# Side-chain substitutions at a nanobody interface with a mobilization protein

A binder at this site must cover exposed hydrocarbon while accommodating the charged and polar groups interspersed with it. The target, a mobilization protein from Alphaproteobacteria (possibly a single domain of it), presents a helical surface where leucine and methionine lie among arginine, aspartate and amide side chains, beside a loop containing tryptophan and proline. The binder was a 123-residue nanobody, and both chains are numbered sequentially rather than by an antibody scheme. All complexes were modeled, and every outcome was predicted from them rather than measured.

Target sequence: MAESELERAEKRYAQAKARLQAVRSRESARVRKLDTRRKVIIGGALIDLARRDNRASLMLDQLIRNLSREQDRKAFEGWSPANPESKDD

Starting nanobody: QVKLEESGGGSVQAGGSLRLSCAASGHTENTAFMGWFRQVPGKEREGVARISVLLGFTWYADSVRDRFTISQDNAKNTVYLQMNSLKLEDTAIYYCTLVGYTNLNTLDVKEVWGQGTQVTVSS

Computed backbone of the complex, before any changes:
């Protein structure tokens, strides 16, 4: 027996809904990846500016000193941006 | 309350070298920068070199770039200025400076100055 017109319509809707969710998921991932890349670029640009500009160096120094989370402070222990030759992570 | 003590000044012939030292004592934990200024009598003070204590970045005046090197020994709260290839125009009083935070929640800083040490370069 052929499936009903209603059953076919429900299948088409479910398929379209699944495709839309997949597209939204991919777009959300793309946006997050781009946002992360922007933060990396800005962070690198700030460090480069701090090498040659005292006010930027003061700002970077203060940002690091004011990190509130212990895991974040720990990431900068032993960090030496003036001498980037490091074996560590 | 931070105190700075400079040493290493003196007289030298052109082309020679000198090494200045500046030891910081007192409440040094909030130090952002240490560095050197110089002053020829009758002229304004001129920045010479500066180092970021936490970050290690250095800055030099164009007139001393590649001849002077600033470095630090954090265990001794001391910075050094190695002055090579000295010229007559390097003759000045050299002052150690320290920039410290007055409030860690703002960018407000206070500058502390040493008493100065004479450097004289002769031909």
């Amino acid at each position: 027996m052929a499936e009903s017109e209603l059953e076919r319509a429900e299948k088409r809707y479910a398929q379209a809904k699944a495709r839309l969710q997949a597209v939204r998921s991919r777009e959300s991932a793309r946006v997050r990846k781009l946002d992360t890349r922007r933060k990396v670029i800005i962070g690198g640009a700030l460090i480069d500016l701090a090498r040659r500009d005292n006010r930027a160096s003061l700002m970077l120094d203060q940002l690091i000193r004011n990190l509130s989370r212990e895991q974040d402070r720990k990431a900068f222990e032993g960090w030496s941006p003036a001498n980037p030759e490091s074996k560590d992570d | 309350q931070v105190k700075l003590e400079e040493s290493g000044g003196g007289s030298v012939q052109a082309g020679g070298s000198l090494r200045l030292s500046c030891a910081a004592s007192g409440h040094t934990e909030n130090t952002a920068f240490m560095g050197w200024f110089r002053q020829v009598p009758g002229k304004e003070r001129e920045g010479v070199a500066r180092i970021s204590v936490l970050l290690g970045f250095t800055w030099y005046a164009d007139s001393v770039r590649d001849r002077f090197t600033i470095s630090q020994d954090n265990a001794k709260n001391t910075v050094y200025l190695q002055m090579n290839s000295l010229k007559l125009e390097d003759t000045a009083i050299y002052y150690c400076t320290l920039v410290g935070y007055t409030n860690l929640n703002t960018l407000d800083v206070k500058e502390v100055w040493g008493q100065g040490t004479q450097v004289t370069v002769s031909s």

Each round modified the working design, the best so far, and was compared with it. Substitutions always refer to the nanobody.

## Round 1: N30E + L54K + G56M + T58Y

N30E + L54K + G56M + T58Y reduced predicted binding and was not kept. In CDR2, binder L54 had rested against target D61, while binder N30, G56 and T58 only grazed the target. The variant could not be placed reliably, leaving the cause unresolved.

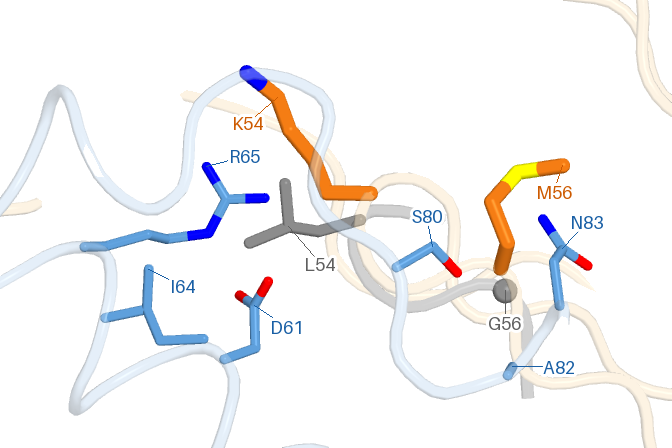
L54K and G56M near target D61, I64, R65 and A82, with old side chains gray, new ones orange and target residues blue. In every panel, a dashed line is a polar contact in that particular model; the text follows the consensus of the predictions, so the two can differ.

## Round 2: T31Y + F33R + R50H + L55K

T31Y + F33R + R50H + L55K was predicted to destabilize the complex and was discarded. Binder F33 had covered target N54, S57 and L58, and binder L55 had contacted target S57, L60, D61 and P81. Charging both hydrophobic positions may have been costly, but no dependable model emerged to separate this from the changes at binder 31 and 50.

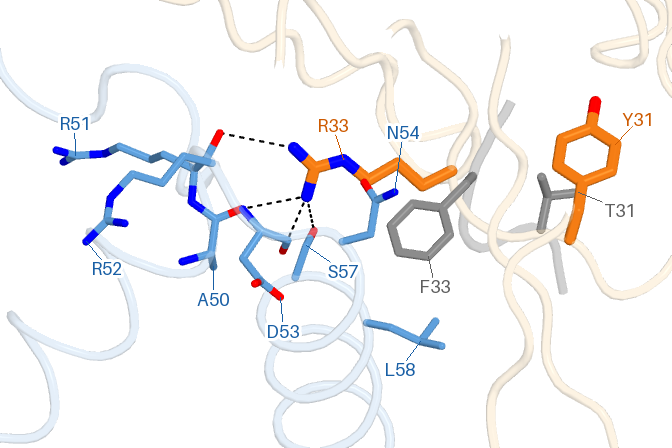
F33R and T31Y with target N54, S57 and L58.

## Round 3: F33V + L55G

Predicted affinity decreased with F33V + L55G, and the working design was retained. Valine shortened the CDR1 side chain facing target L58, and glycine removed the one reaching target L60 and P81. Lost nonpolar surface was a plausible cause, although the binding geometry was uncertain.

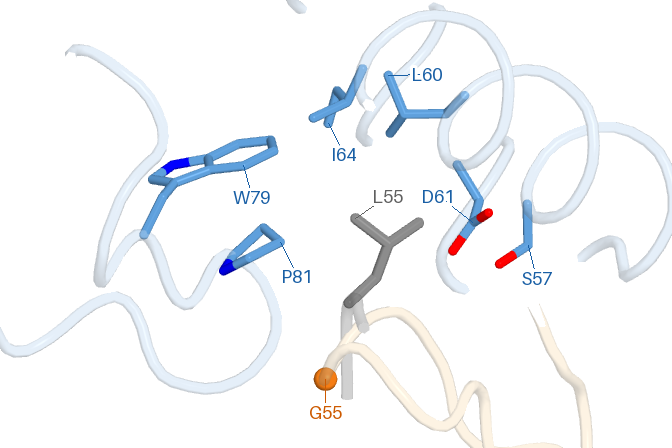
L55G, laid onto the earlier design's pose, near target L60, D61 and P81.

## Round 4: L55Q + N105R

L55Q + N105R was predicted to be deleterious and was dropped. It put an amide beside target L60 and P81 and a long cation at a CDR3 position that had only brushed target Q62. Without a reliable bound arrangement, neither substitution could be assigned the loss.

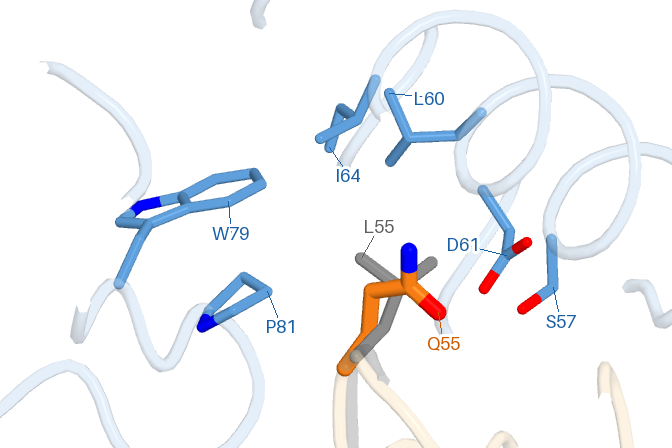
L55Q, laid onto the earlier design's pose, near target S57, L60 and P81.

## Round 5: L55F + F57M

L55F + F57M left predicted binding essentially unchanged and was not adopted. Binder F55 gave up target S57 but reached target I64, W79 and S80, with a backbone hydrogen bond to the last. Binder M57 kept target P81 and A82 while losing A50 and R51, so gains and losses may have canceled.

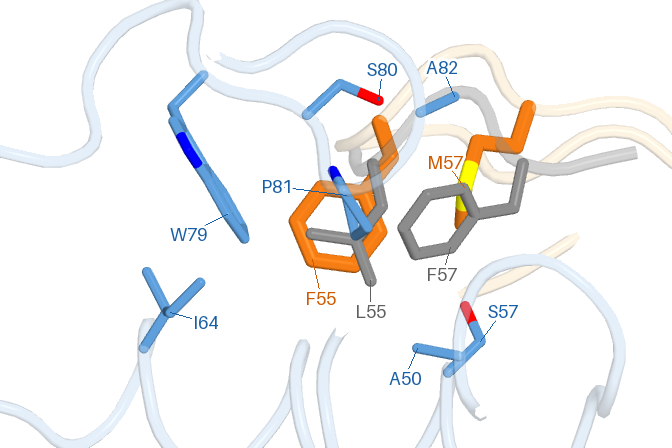
L55F and F57M with target A50, I64, W79, S80 and P81.

## Round 6: V99E + Y101F

V99E + Y101F improved predicted binding and became the working design. In CDR3, binder F101 preserved the tyrosine's contacts with target L58, D61, Q62 and R65 but lost its hydrogen bonds to D61 and the L58 backbone, suggesting that the hydroxyl was dispensable. Binder position 99 had no persistent contact before or after, and binder R50 gained a hydrogen bond to target N54. These changes did not clearly explain the gain.

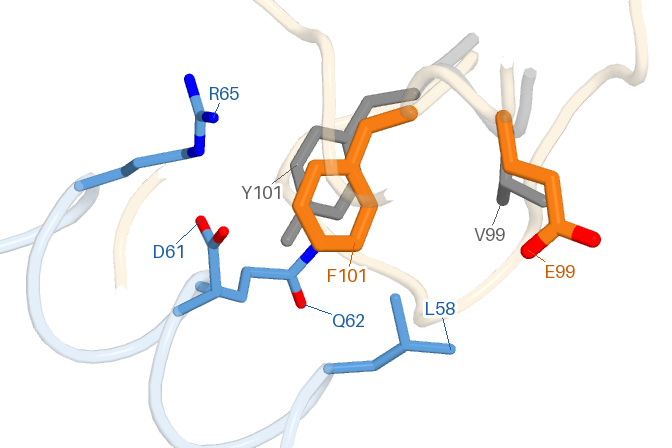
Y101F and V99E with target L58, D61, Q62 and R65.

## Round 7: F33H + L54R

Predicted affinity increased with F33H + L54R, and both were carried forward. Binder H33 still lay against target N54 and L58 and added a hydrogen bond to S57, as suits a polar ring on a mixed surface. Binder position 54 shifted from target D61 and I64 to R65, despite the like charge. Binder L55 traded target S57 for D61 and W79, and the hydrogen bond from binder R50 to target N54 became a packing contact. Neither substitution was tested alone.

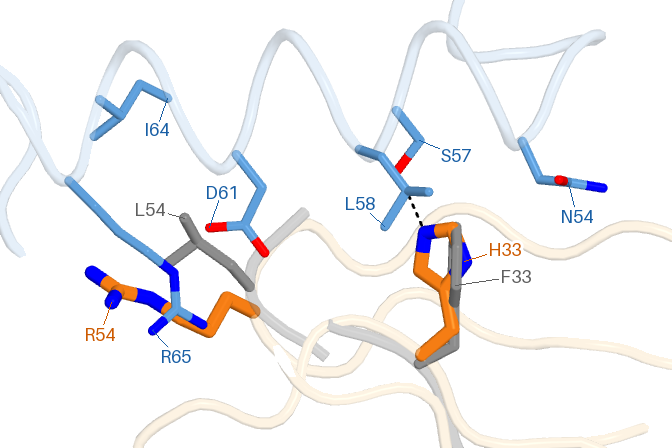
F33H and L54R with target N54, S57, L58, D61 and R65.

## Round 8: L55Q + L107V

L55Q + L107V was predicted to be roughly neutral, so the working design stood. Binder Q55 lost target D61 and W79, kept L60 and P81, and hydrogen-bonded to target S57 and, between backbones, to A82. Binder V107 kept target L58 and M59 but no longer reached Q62. The new polar interactions may have offset the lost packing, and glutamine, also present in round 4, appeared tolerable in this background.

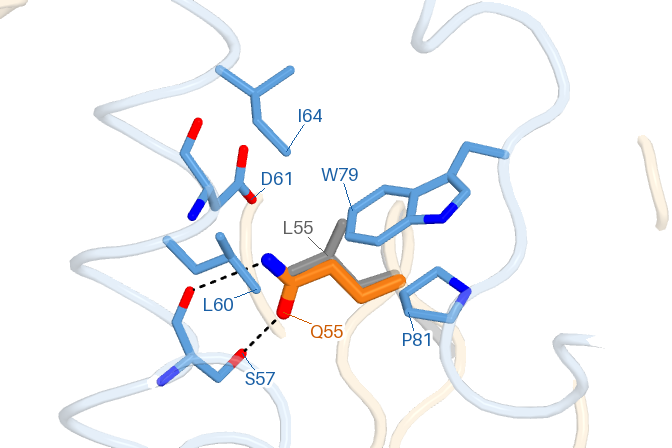
L55Q with target S57, L60, W79 and P81.

## Round 9: N30S + G56A + F101M + L107F

N30S + G56A + F101M + L107F sharply reduced predicted binding and was rejected. Binder positions 30 and 56 remained peripheral. Binder M101 lost target D61 and R65, and binder F107 lost target L58 and Q62, retaining only M59. Binder W59 also lost its hydrogen bonds to the backbone of target A50 and R51. New hydrogen bonds to target N54 apparently could not compensate for the thinner coverage.

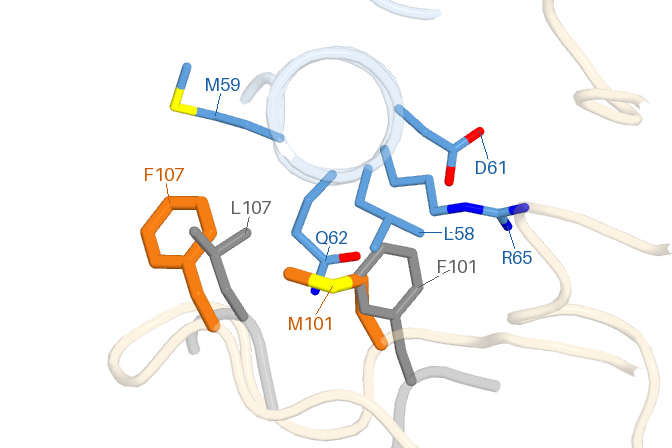
F101M and L107F with target L58, M59, D61, Q62 and R65.

## Round 10: F101S + L107F

F101S + L107F was predicted to destabilize the complex and was set aside. Where the phenyl ring had spanned target L58, D61, Q62 and R65, binder S101 merely skimmed Q62. Binder F107 moved off target L58 and M59 to lie against Q62 and L63. Both changes uncovered target L58, a likely source of the loss.

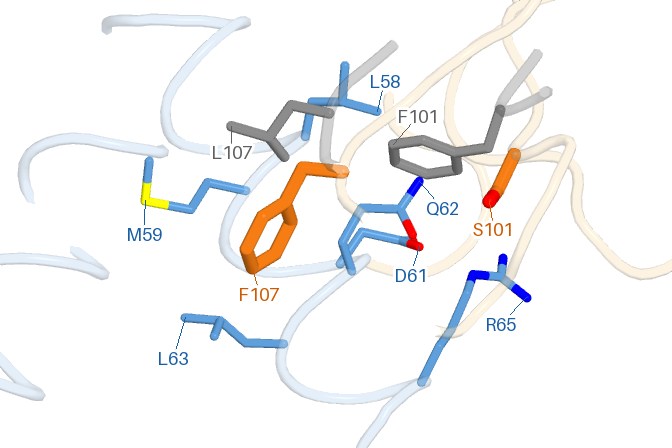
F101S and L107F with target L58, M59, Q62 and L63.

## Round 11: R54L + F57L + W59Y + L107M

Predicted affinity fell with R54L + F57L + W59Y + L107M, which was not kept. Binder L54 returned to target D61 and I64, binder L57 retained the phenylalanine's partners, and binder M107 lost target Q62. Binder Y59 gained a hydrogen bond to target S57 but lacked the tryptophan's bond to the target R51 backbone. The contacts singled out no cause.

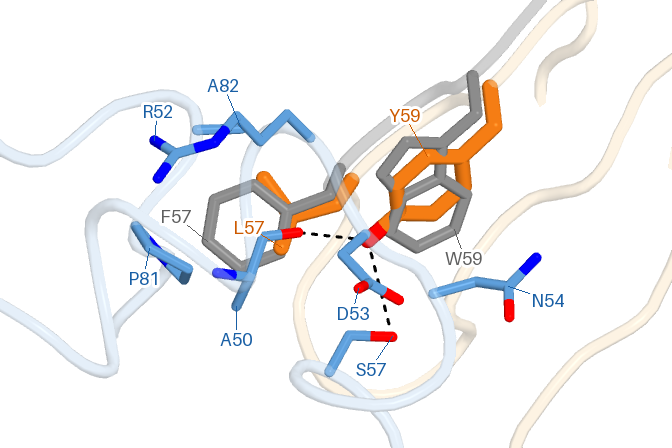
W59Y and F57L with target A50, R52, N54, S57 and P81.

## Round 12: W59D + N105S

W59D + N105S was predicted to be deleterious and was discarded. Binder W59 had covered target R52, D53, N54 and S57 and hydrogen-bonded to the backbone of A50 and R51, whereas aspartate scarcely reached R52. Binder position 105 stayed marginal, so removal of the broad indole ring was the likelier explanation.

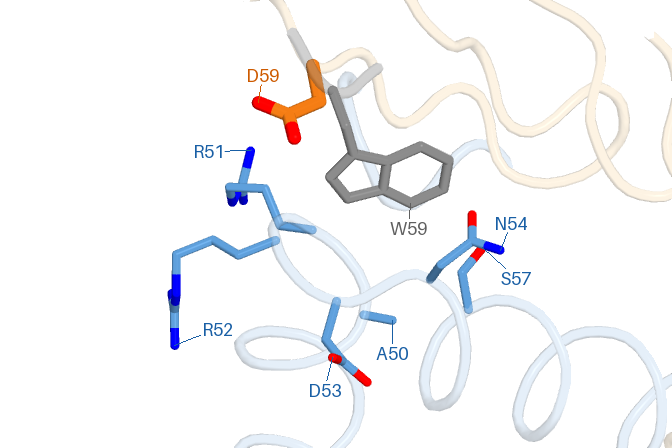
W59D with target A50, R51, R52, D53, N54 and S57.

## Round 13: R54K + L55F + F57Y + F101W

Predicted binding was reduced by R54K + L55F + F57Y + F101W, and the working design remained. Binder K54 stayed against target R65, binder F55 added target I64 and S80, and binder Y57 and W101 hydrogen-bonded to the target I47 backbone and target D61, respectively. Binder W59 lost its bond to target A50. The largely preserved or expanded contacts did not explain the result.

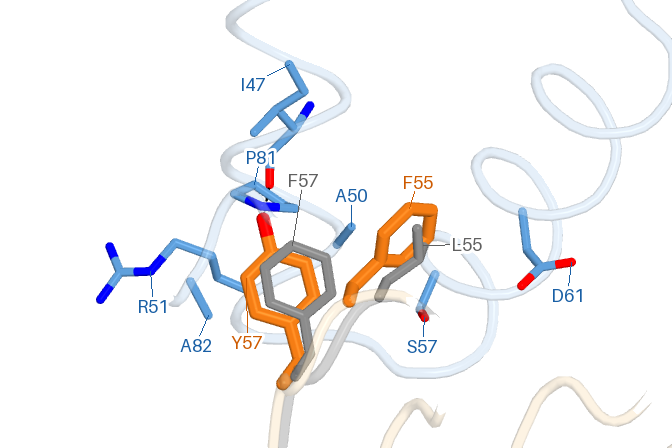
L55F and F57Y with target I47, A50, R51, D61 and P81.

## Round 14: E29L + L55G

E29L + L55G greatly decreased predicted affinity and was rejected. Binder E29 had bonded to target R65 through its backbone, and binder L55 had bridged target L60 and D61 to W79 and P81. As in round 3, glycine at 55 accompanied an unreliable model, suggesting a need for a side chain there, although losing an acid near target R65 could also have contributed.

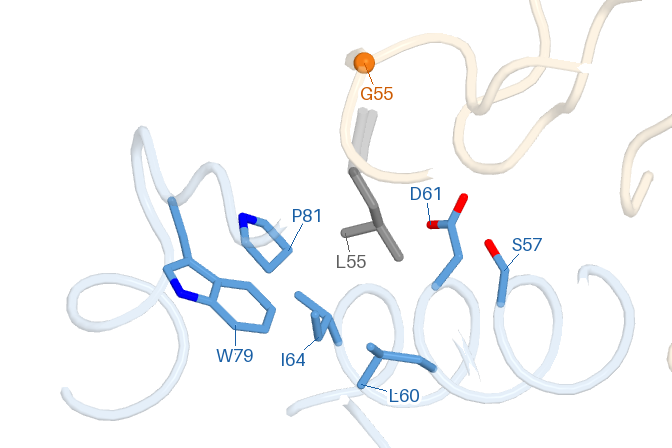
L55G, laid onto the earlier design's pose, near target L60, D61, W79 and P81.

## Round 15: H33Y + R50K + N105G + L107N

H33Y + R50K + N105G + L107N was predicted to destabilize the complex and was dropped. Binder Y33 kept the hydrogen bond to target S57 and added one to the N54 backbone, but binder K50 largely withdrew from target N54. Binder G105 remained peripheral, and binder N107 kept target L58 while losing M59 and Q62. Reduced packing may have outweighed the added polar contact.

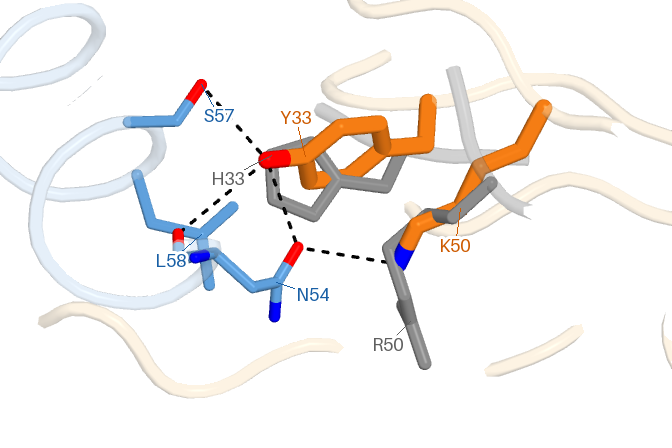
H33Y and R50K with target N54, S57 and L58.

## Round 16: G100R + N105G + L107T + V109T

G100R + N105G + L107T + V109T was predicted to be beneficial and became the working design. Binder R100 made no persistent contact, and binder G105 remained marginal. Both threonines stayed against target L58, with binder T107 also keeping target M59 but losing Q62. Binder E99 now contacted target L58 and formed a salt bridge with target R55, which also lay near the like-charged binder R50. Binder L104 lost its backbone hydrogen bonds to target Q62 and N66. A CDR3 rearrangement permitting the salt bridge may have produced the gain.

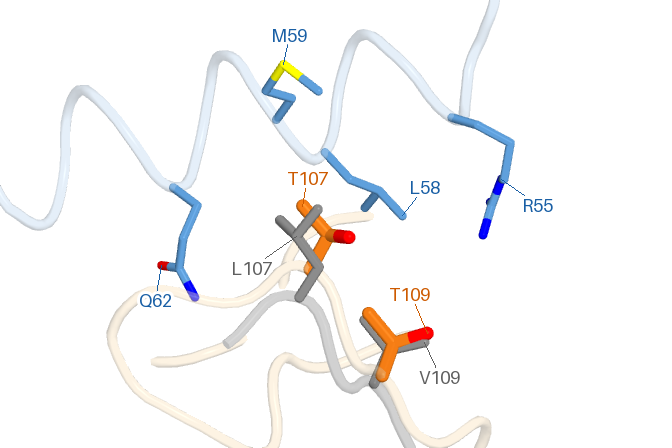
L107T and V109T with target R55, L58, M59 and Q62.

## Round 17: T31N + E99L + T106Y + T107V

Predicted affinity decreased markedly with T31N + E99L + T106Y + T107V, which was not adopted. Binder L99 still touched target L58 but could not form the salt bridge. Binder N31 and Y106 lacked the threonines' backbone hydrogen bonds to target R65 and Q62, respectively, and binder V107 disengaged from target L58 and M59. Together, these losses probably accounted for the decline.

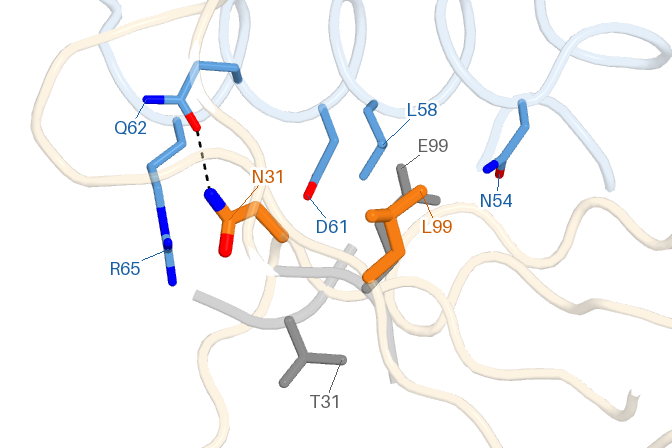
T31N and E99L, with the old binder laid onto the new pose, near target L58, D61 and R65.

## Round 18: R50G + F57V + N103P + L104F

R50G + F57V + N103P + L104F was predicted to be strongly deleterious and was discarded. Binder R50 had contacted target N54, and binder F57 had covered target A50, R51, P81 and A82. Binder N103 had bonded to target Q62 through its backbone, which proline may have disturbed, while binder L104 was peripheral. No trustworthy complex was obtained to distinguish these effects.

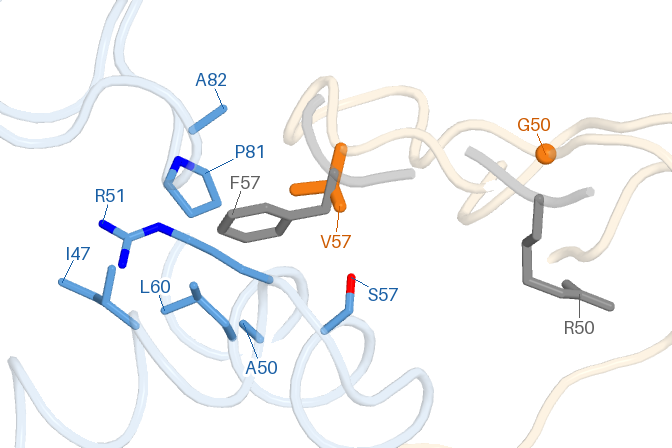
F57V and R50G with target A50, R51, P81 and A82.

## The final design and the target's preferences

The best design came from round 16 and carried F33H + L54R + V99E + G100R + Y101F + N105G + L107T + V109T. Its predicted binding was greatly improved over the start, with moderate confidence in the modeled interface.

Final nanobody: QVKLEESGGGSVQAGGSLRLSCAASGHTENTAHMGWFRQVPGKEREGVARISVRLGFTWYADSVRDRFTISQDNAKNTVYLQMNSLKLEDTAIYYCTLERFTNLGTTDTKEVWGQGTQVTVSS

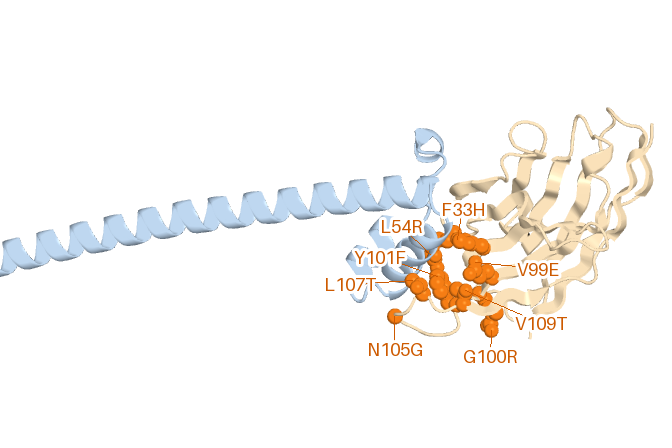
The final complex, with the target pale blue, the binder pale orange and side chains differing from the start as orange spheres.

Because substitutions were always combined, individual preferences remained inferences. In CDR2, the predictions favored W59 over target residues 50–54, F57 between target A50 and P81, and a substantial side chain at 55 beside target L60 and P81, whether leucine, phenylalanine or glutamine. They favored covering target L58 with binder H33, F101, T107 and T109, with H33 also hydrogen-bonding to target S57.

Around that core, the favored design paired binder E99 with target R55 and binder R54 with target D61 in salt bridges, tolerating nearby like charges. Backbone hydrogen bonds linked binder E29 and T31 to target R65, and binder N103 and T106 to target Q62.

The predictions disfavored variants with glycine at binder 55, aspartate at 59, serine or methionine at 101, or phenylalanine at 107. Extra hydrogen bonds did not reliably improve predicted binding; the pattern favored was continuous coverage of the target's nonpolar surface, with complementary charges at its edges.